# Editing an antibody Fv against 2-C-methyl-D-erythritol 2,4-cyclodiphosphate synthase

This site on bacterial 2-C-methyl-D-erythritol 2,4-cyclodiphosphate synthase posed a problem of mixed chemistry. Its helices and loops set hydrophobic side chains among acidic and basic ones, so a binder had to cover nonpolar surface without stranding charges away from water. All structures and the effects of all edits were computed rather than measured.

Target: MRIGYGYDVHPLGPGRKLILGGIEIPHDKGLLGHSDSDVLVHAVCDALLGAMGEGDLGRHYPSSDQRYKDISSLTLLADVAAKLKAKGYRVGNIDTVIVAQAPRLGGYLAAMGKRLAETLGIDAGLVNVKVKSGEGLDAVGNEAGMIAHAVCLIESS

Starting Fv: VH: QVQLVQSGGGVVQPRRSLRLSCAASGFTFENSFMHWVRQAPGKGLEWVAVIAVFFDTPYYADSVKGRFTVSRDNSKNTLYLQMNSLRAEDTSVYYCARVSEDILLEASGGGGFDTWGQGTLVTVSS VL: QPVLTQPPSASGSPGQRVTISCSGSSSNIGYSGVNWYQQLPGTAPKLLIYSNNKRPSGVPDRFSGSKSGTSASLAISGLQSEDEAVYYCAAYDASSNTFAVFGGGTKLTVL

The predicted pose of the binder on its target:
């Protein structure tokens, strides 16, 4: 068995849709970056790459490459899942947390977990998505950005 | 109109090589997972290989690993299967198949092959 | 033996409902989603159901899928003569690390 950990942060800004776990969330700001900047999906990708000993998203999907501009981050997750299978691993389980002050995310967490599981091709019970407030503290608490953390277990197939 | 048009089959002797082609049209080829699936005469379906969107890391069934190479040329919208060291048990109709971006986001684990080529017969015979 | 087990044949009369079973294990159907394919004689397979119960565009709603534990089922209601075909289930198999394993196929005859 192998563990992986992923962490991602993106600033919030106008002019972008807010996409988390592949789910569009109504809000007047979205996460900024080269792809759709889905901080939760990126954290999951980094956890899986880390568990494989393959570094992180930046190593495999550099932001300088125009092929990745505005793509769905779920496409990156599907690629990471294919790599995991090619290396002889399977996902055991995934646990995640989003740190965000606003908007309220509680009504979307189950849909995010289901979408992540579908893209990975695993049972929805193997993916957990949680949310914590920024508590009005620091950049997240001031609604300047969002953070996601992911931990995964992978197993030899 | 979404289409996969195959070519390159035929009769070949054991231990020889053959390359299959699969020309795609009507969709964004570079955003799709592409697969090869084969069917021996009168038998069921067997998955052969996949090539993903960005990693460009192919993955193979154990029965063909080390002998077959899948590749794609996104500038020509074409998928290839290079088959080396052919054996009699490789005799099959070979299909190329697509997993569209929409299905990929919902069911990548088992593959959802939503478009298939017409099939190309490969016969390995002395 | 195929990793996924299907009955080799099934039959029904026009207008009837027929179900086709697919038995697997915790390393395939119990782990990942199930897809179903229809193969008419002399043609390439066609995707009927993906992710257990989702229908691609153009597939009639009389085709439906379900999954429970390590088993899956394809249901065809309002059976028609053109439904005569071979039906395959498929899933990822973690134990052999095979991207798609197929059942042996079920030949459906419309009486």
């Amino acid at each position: 068995m192998r563990i992986g950990y992923g962490y991602d942060v993106h600033p919030l800004g106008p002019g972008r849709k807010l996409i988390l776990g592949g789910i569009e969330i109504p809000h007047d700001k979205g996460l900024l970056g080269h792809s759709d900047s889905d901080v939760l999906v990126h954290a999951v990708c980094d956890a899986l790459l880390g568990a494989m000993g393959e570094g992180d998203l930046g190593r495999h999907y550099p932001s300088s490459d125009q092929r990745y501009k505005d793509i769905s981050s779920l496409t990156l997750l599907a690629d990471v899942a294919a790599k995991l299978k090619a290396k002889g691993y399977r996902v055991g389980n995934i646990d995640t947390v989003i740190v965000a002050q606003a908007p309220r995310l509680g009504g979307y967490l189950a849909a995010m977990g289901k979408r992540l599981a579908e893209t990975l091709g695993i049972d929805a019970g193997l993916v957990n998505v949680k949310v914590k407030s920024g508590e009005g503290l620091d950049a997240v608490g001031n609604e300047a950005g969002m953070i996601a953390h992911a931990v995964c277990l992978i197993e030899s197939s | 109109q979404v289409q996969l048009v195959q070519s390159g089959g035929g009769v070949v002797q054991p231990r020889r090589s053959l390359r299959l082609s699969c020309a795609a049209s009507g969709f964004t080829f570079e955003n799709s997972f592409m697969h090869w699936v084969r069917q021996a005469p009168g038998k069921g379906l067997e998955w052969v290989a996949v090539i993903a969107v960005f990693f460009d890391t192919p993955y193979y069934a154990d029965s063909v690993k080390g002998r077959f190479t899948v590749s794609r040329d996104n500038s020509k919208n074409t998928l290839y299967l290079q088959m080396n060291s052919l054996r009699a048990e490789d005799t099959s109709v070979y299909y190329c198949a697509r997993v569209s971006e929409d299905i990929l986001l919902e069911a990548s684990g088992g593959g959802g092959f939503d478009t298939w080529g017409q099939g190309t017969l490969v016969t390995v015979s002395s | 033996q195929p990793v996924l087990t299907q009955p080799p044949s099934a039959s029904g009369s026009p207008g009837q409902r027929v179900t086709i079973s697919c038995s697997g294990s915790s390393s395939n159907i119990g782990y990942s989603g199930v897809n179903w394919y229809q193969q008419l004689p002399g043609t390439a397979p066609k995707l009927l159901i993906y992710s257990n119960n989702k229908r691609p565009s153009g597939v009639p709603d009389r085709f439906s899928g379900s999954k429970s534990g390590t088993s899956a089922s394809l249901a065809i209601s309002g059976l028609q003569s053109e439904d005569e075909a071979v039906y395959y289930c498929a899933a990822y198999d973690a134990s052999s690390n095979t991207f798609a394993v197929f059942g042996g196929g079920t030949k459906l005859t419309v009486l």

Numbering is sequential along each chain. Binder residues are marked VH or VL, and unmarked residues belong to the target.

## Step 1: VH Phe54→Ile, VL Tyr31→Ser

Two aromatic rings were removed. VH Phe54 in CDR-H2 had nestled among Tyr61, Arg67, Tyr68, Ile71, Leu76 and Asp79, and VL Tyr31 in CDR-L1 had rested against Arg90, Ile122 and Leu126. Predicted affinity decreased sharply from the starting design, which remained the running best. No reliable binding arrangement emerged, possibly because the smaller side chains left these patches underfilled.

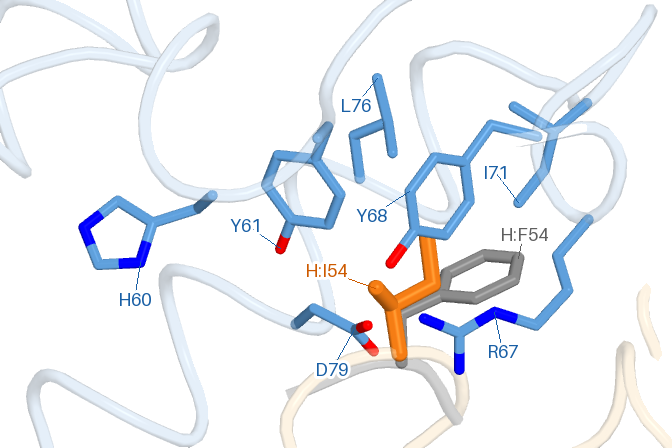
VH Phe54→Ile, with the old side chain gray, the new one orange, and target residues including Tyr61, Tyr68 and Leu76 blue. These views use one predicted model apiece and draw its polar contacts as dashes; the text counts only contacts that most of the models share.

## Step 2: VL Tyr31→Leu, VL Asn97→Lys

Leucine replaced VL Tyr31, which had also hydrogen-bonded to the Val91 backbone, and lysine replaced VL Asn97 in CDR-L3, a partner of the Lys85 backbone. The prediction was essentially unchanged, and neither edit was kept. The leucine only grazed Arg90 and Gly121, while the lysine lay against Lys87 and Gly88. A new salt bridge from VH Asp56 to Arg67 may have offset the losses.

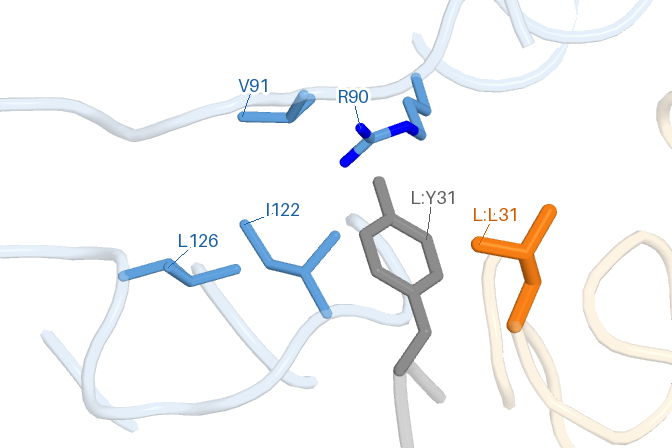
VL Tyr31→Leu beside target Arg90, Val91, Ile122 and Leu126.

## Step 3: VH Val53→Pro, VL Ala94→Ser

VH Val53 in CDR-H2 had touched Thr75 and bonded to Asp79 through its backbone, while VL Ala94 had brushed Arg90 and Ser157. The pair was predicted to destabilize the complex severely, and the Fv could not be placed with confidence. Proline lacks an amide hydrogen and probably could not maintain the Asp79 bond.

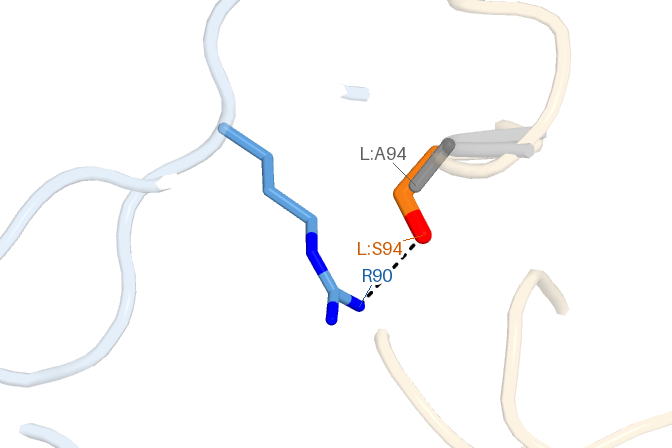
VL Ala94→Ser near target Arg90.

## Step 4: VH Asn31→Arg, VL Ser32→Gln

Longer polar side chains replaced VH Asn31 in CDR-H1, which had no persistent partner, and VL Ser32 in CDR-L1, which had skimmed Gly121. The modelled interface improved, making this the running best. The arginine met Ile71 and hydrogen-bonded to the Lys69 backbone, and the glutamine bonded to Lys85 and the Leu120 backbone. The added reach apparently outweighed a few contacts lost elsewhere, although neither edit was tested alone.

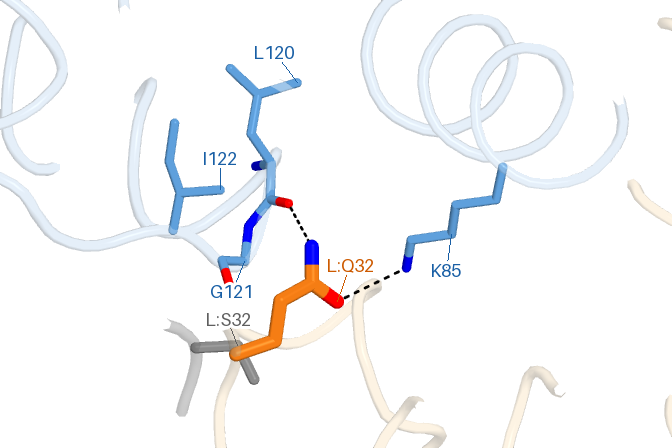
VL Ser32→Gln with target Lys85, Leu120 and Gly121.

## Step 5: VH Leu104→Met, VH Glu106→Val, VL Tyr92→Lys

In CDR-H3, VH Leu104 had covered Ala78 and VH Glu106 had grazed Glu118, while VL Tyr92 in CDR-L3 had leaned on Lys85. The variant came out far behind in the prediction. Methionine and valine made only glancing contacts, the lysine made none that lasted, and VL Gln32 lost both hydrogen bonds. Repulsion from Lys85 may have contributed.

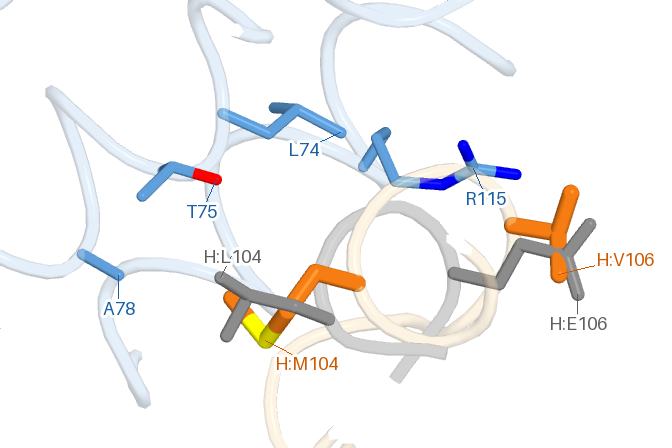
VH Leu104→Met and Glu106→Val near target Ala78 and Arg115, with the old binder overlaid on the new pose.

## Step 6: VH Phe54→Gly, VH Leu104→Val, VH Gly109→Ser

VH Phe54 had occupied the patch around Tyr61 and Tyr68, VH Leu104 had contacted Ala78, and the VH Gly109 backbone had bonded to Lys85. These edits were expected to hurt greatly and gave no dependable structure. A second such result without the phenylalanine suggested that its ring mattered, though other edits accompanied it both times.

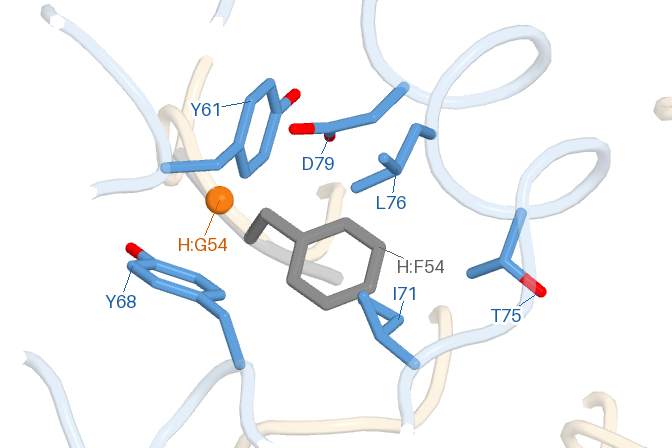
VH Phe54→Gly among target Tyr61, Tyr68, Ile71 and Leu76.

## Step 7: VH Asp102→Glu, VH Ser108→Gly, VL Gln32→Asn

VH Asp102 had lacked a stable partner, whereas the VH Ser108 backbone and VL Gln32 had both bonded to Lys85. Predicted affinity stayed about level, so the running best was retained. The glutamate remained unengaged and the shorter asparagine lost the glutamine's hydrogen bonds. New backbone bonds from VH Ala107 and VH Gly108 to Glu118 perhaps compensated.

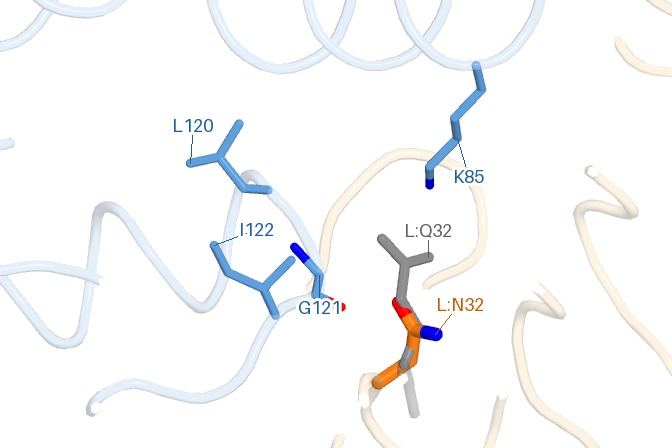
VL Gln32→Asn with target Lys85, Leu120 and Gly121.

## Step 8: VH Glu106→Thr, VH Ala107→Gly

Two CDR-H3 neighbours, each in slight contact with Glu118, were made smaller. The edits were predicted to stabilize the complex, and both were carried forward. Their contacts stayed marginal and did not explain the gain. Removing a negative charge near Glu118 or freeing the backbone may have helped.

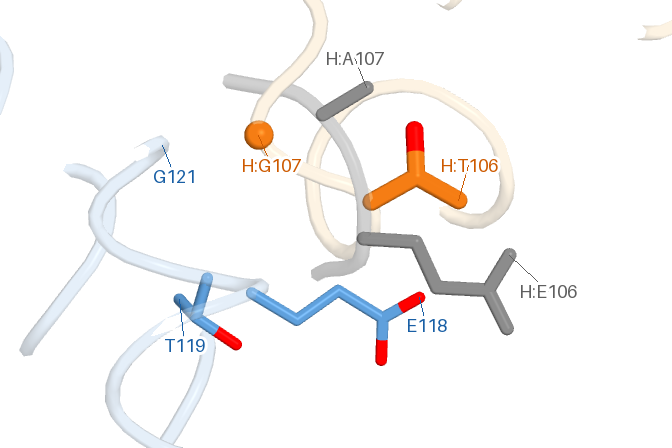
VH Glu106→Thr and Ala107→Gly near target Glu118, Thr119 and Gly121.

## Step 9: VH Leu105→Val, VL Tyr92→Phe, VL Phe99→Tyr

VH Leu105 had sat against Leu74 with its backbone bonded to Thr119, and both CDR-L3 rings had contacted Lys85. Predicted affinity increased, and all three edits joined the running best. Those contacts persisted, VL Tyr99 gave up one with Ala82, and VH Glu101 gained packing against Thr75. A subtly better fit seemed likely, but no single edit could be credited.

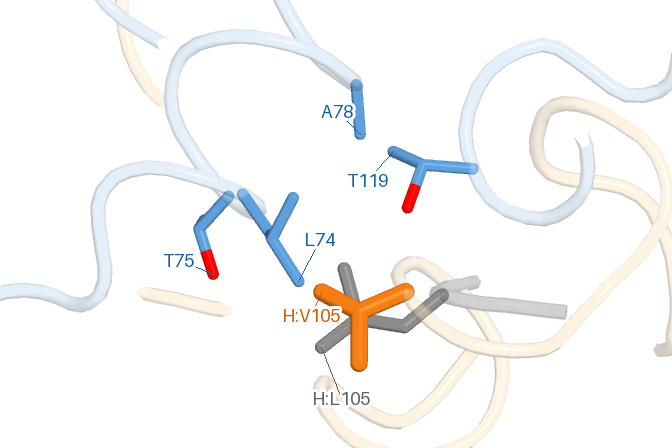
VH Leu105→Val beside target Leu74 and Thr119.

## Step 10: VL Ser26→Trp, VL Gln32→Leu

Hydrophobic residues replaced VL Ser26, which had skimmed Arg90, and VL Gln32, the partner of Lys85 and Leu120. The modelled interface deteriorated markedly. Tryptophan found no lasting contact, and leucine met Gly121 and Ile122 without hydrogen bonds. VL Tyr31 also lost Arg90 and Val91, suggesting that CDR-L1 had shifted.

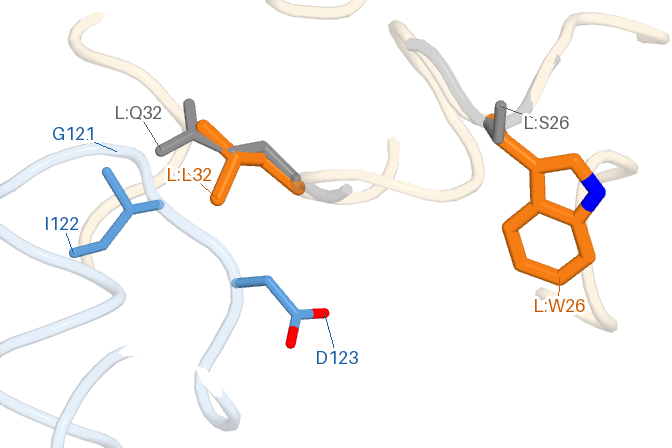
VL Ser26→Trp and Gln32→Leu with target Gly121, Ile122 and Asp123, the old binder overlaid on the new pose.

## Step 11: VH Val105→Ser, VL Phe92→Ser

Serines replaced VH Val105, which had contacted Leu74, and VL Phe92, which had lain against Lys85. Predicted affinity fell steeply. VH Ser105 scarcely reached Leu74, and although VL Ser92 hydrogen-bonded to Lys85, VH Gly109 and VL Gln32 stopped doing so. New polar contacts seemed a poor substitute for nonpolar packing.

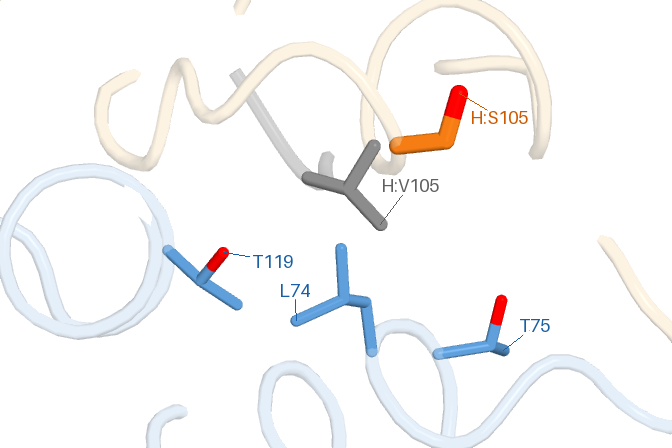
VH Val105→Ser near target Leu74, Thr75 and Thr119.

## Step 12: VH Gly107→Glu, VL Phe92→Tyr, VL Tyr99→Lys

VH Gly107 had brushed Glu118, and the two VL rings had rested on Lys85. The combination was predicted to destabilize the complex strongly. The new lysine lay close to Lys85 and the glutamate grazed Glu118, making like-charge repulsion plausible at both places. VL Tyr92 now hardly touched Lys85, but was a less likely cause, having served in earlier running bests.

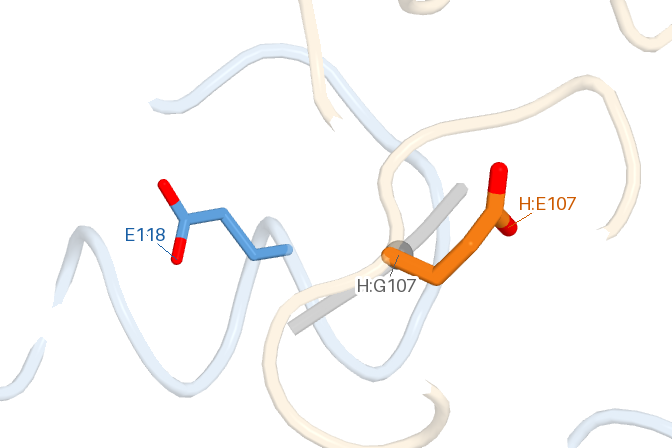
VH Gly107→Glu beside target Glu118.

## Step 13: VH Val53→Pro, VH Val105→Ser, VL Lys54→Asn

The VH Val53 backbone had bonded to Asp79, VH Val105 had covered Leu74, and VL Lys54 in CDR-L2 had formed a salt bridge with Glu118. This variant trailed the running best by a wide margin in the prediction. Proline merely rested against Asp79, the serine backbone bonded to Arg115, and asparagine went unpartnered. Any of the three lost interactions could have contributed.

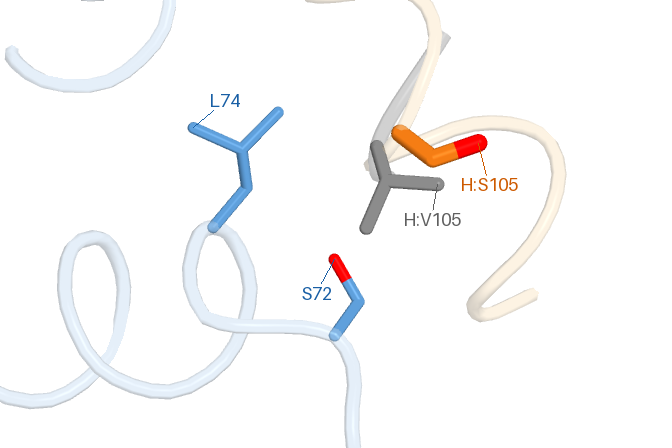
VH Val105→Ser near target Ser72 and Leu74, with the old binder overlaid on the new pose.

## Step 14: VH Phe33→Ile, VH Val53→Ser

VH Phe33 in CDR-H1 had lain across Asp79 and Ala82, and VH Val53 had supplied a backbone bond to Asp79. The edits were expected to hurt substantially. Serine added bonds to Asp79 and Arg67, but isoleucine only skimmed the helix and VH Phe55 lost its Asp79 bond. The gains apparently could not make up for these losses.

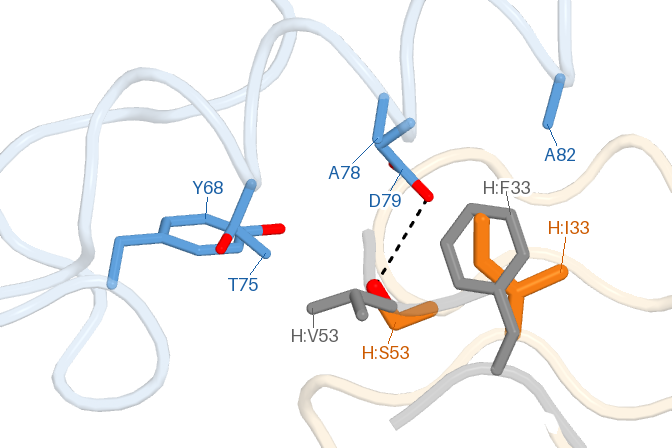
VH Phe33→Ile and Val53→Ser with target Ala78, Asp79 and Ala82.

## Step 15: VH Phe33→Trp, VH Phe55→Leu

The ring over Asp79 and Ala82 was enlarged, and leucine replaced VH Phe55, which had contacted Asp79 and Lys83. The modelled interface became much worse. Tryptophan kept Ala82 and hydrogen-bonded to Asp79, but leucine disengaged and several VL contacts disappeared. Either edit might have tilted the Fv.

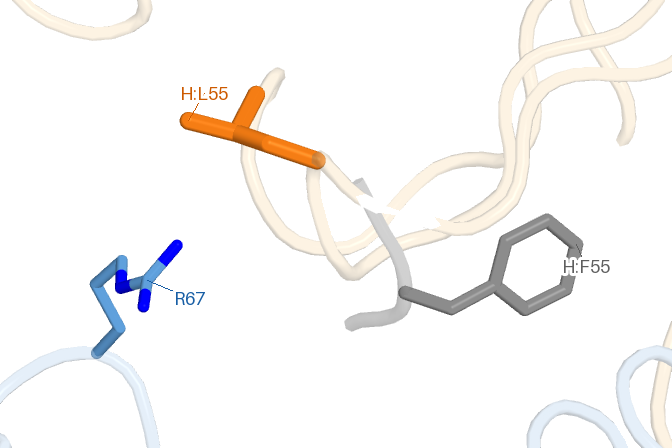
VH Phe55→Leu near target Arg67, with the old binder overlaid on the new pose.

## Step 16: VH Phe33→Trp, VH Ala52→Tyr, VH Phe55→Trp

Three side chains were enlarged around Asp79, which both phenylalanines had contacted and VH Ala52 had just reached. Predicted affinity dropped heavily, and no trustworthy arrangement of the complex was found. Crowding was a possible cause, though no contacts were available to support it.

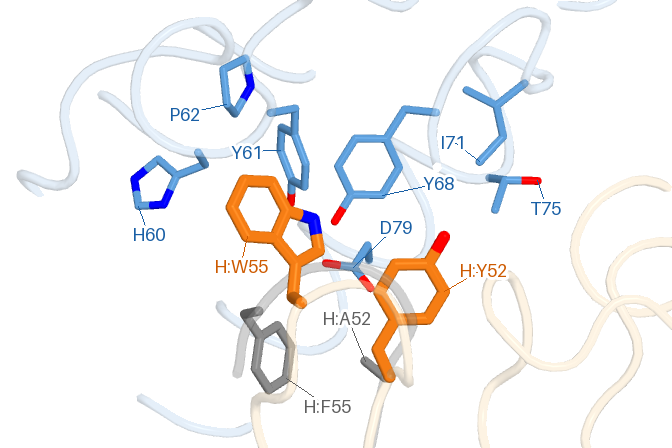
VH Ala52→Tyr and Phe55→Trp near target Tyr61, Tyr68 and Asp79, with the variant overlaid on the earlier pose.

## Step 17: VH Ala52→Arg, VH Leu104→Tyr, VL Phe92→His

VH Ala52 had bordered Asp79, VH Leu104 had covered Ala78, and VL Phe92 had contacted Lys85. The variant came out far behind in the prediction. Arginine reached Ala82, tyrosine spanned Thr75 and Ala78, and histidine stayed on Lys85. However, VH Phe33 lost its packing with Asp79 and VH Phe55 its bond to that residue, suggesting that added bulk displaced them.

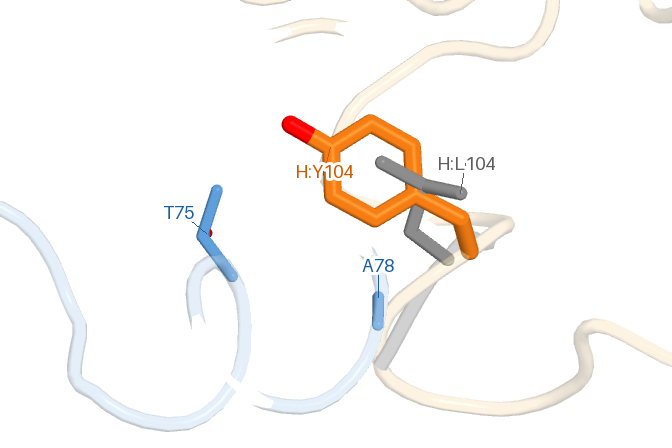
VH Leu104→Tyr beside target Thr75 and Ala78.

## The combined edits

The overall best design arose at step 9 and was far ahead of the start in the prediction, with a confidently modelled interface. It carried Asn31→Arg, Leu105→Val, Glu106→Thr and Ala107→Gly in VH, and Ser32→Gln, Tyr92→Phe and Phe99→Tyr in VL.

Final Fv: VH: QVQLVQSGGGVVQPRRSLRLSCAASGFTFERSFMHWVRQAPGKGLEWVAVIAVFFDTPYYADSVKGRFTVSRDNSKNTLYLQMNSLRAEDTSVYYCARVSEDILVTGSGGGGFDTWGQGTLVTVSS VL: QPVLTQPPSASGSPGQRVTISCSGSSSNIGYQGVNWYQQLPGTAPKLLIYSNNKRPSGVPDRFSGSKSGTSASLAISGLQSEDEAVYYCAAFDASSNTYAVFGGGTKLTVL

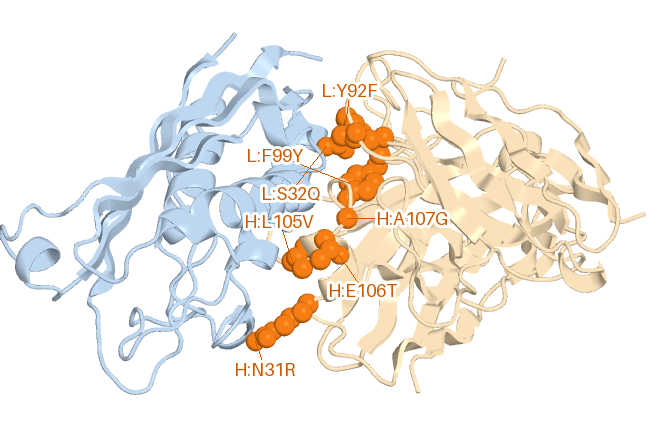
The final complex, with the target pale blue, the binder pale orange, and side chains that differ from the start as orange spheres.

Because edits always came in groups, preferences at single positions remained inferences. The predictions favored phenylalanines at VH 33, 54 and 55, with VH Phe54 in the patch around Tyr61 and Tyr68 and the CDR-H2 backbone bonded to Asp79. They also favored aliphatic VH Leu104 and VH Val105 over Ala78 and Leu74, and phenylalanine or tyrosine at VL 92 and 99 against Lys85. Around this core, they preferred long hydrogen-bonding side chains at VH 31 and VL 32, and small neutral residues at VH 106 and 107 near Glu118, which paired with VL Lys54.

The predictions disfavored proline at VH 53, bulk at VH 52, loss of the VH rings, serine in place of hydrophobic packing, and like charges beside Lys85 or Glu118.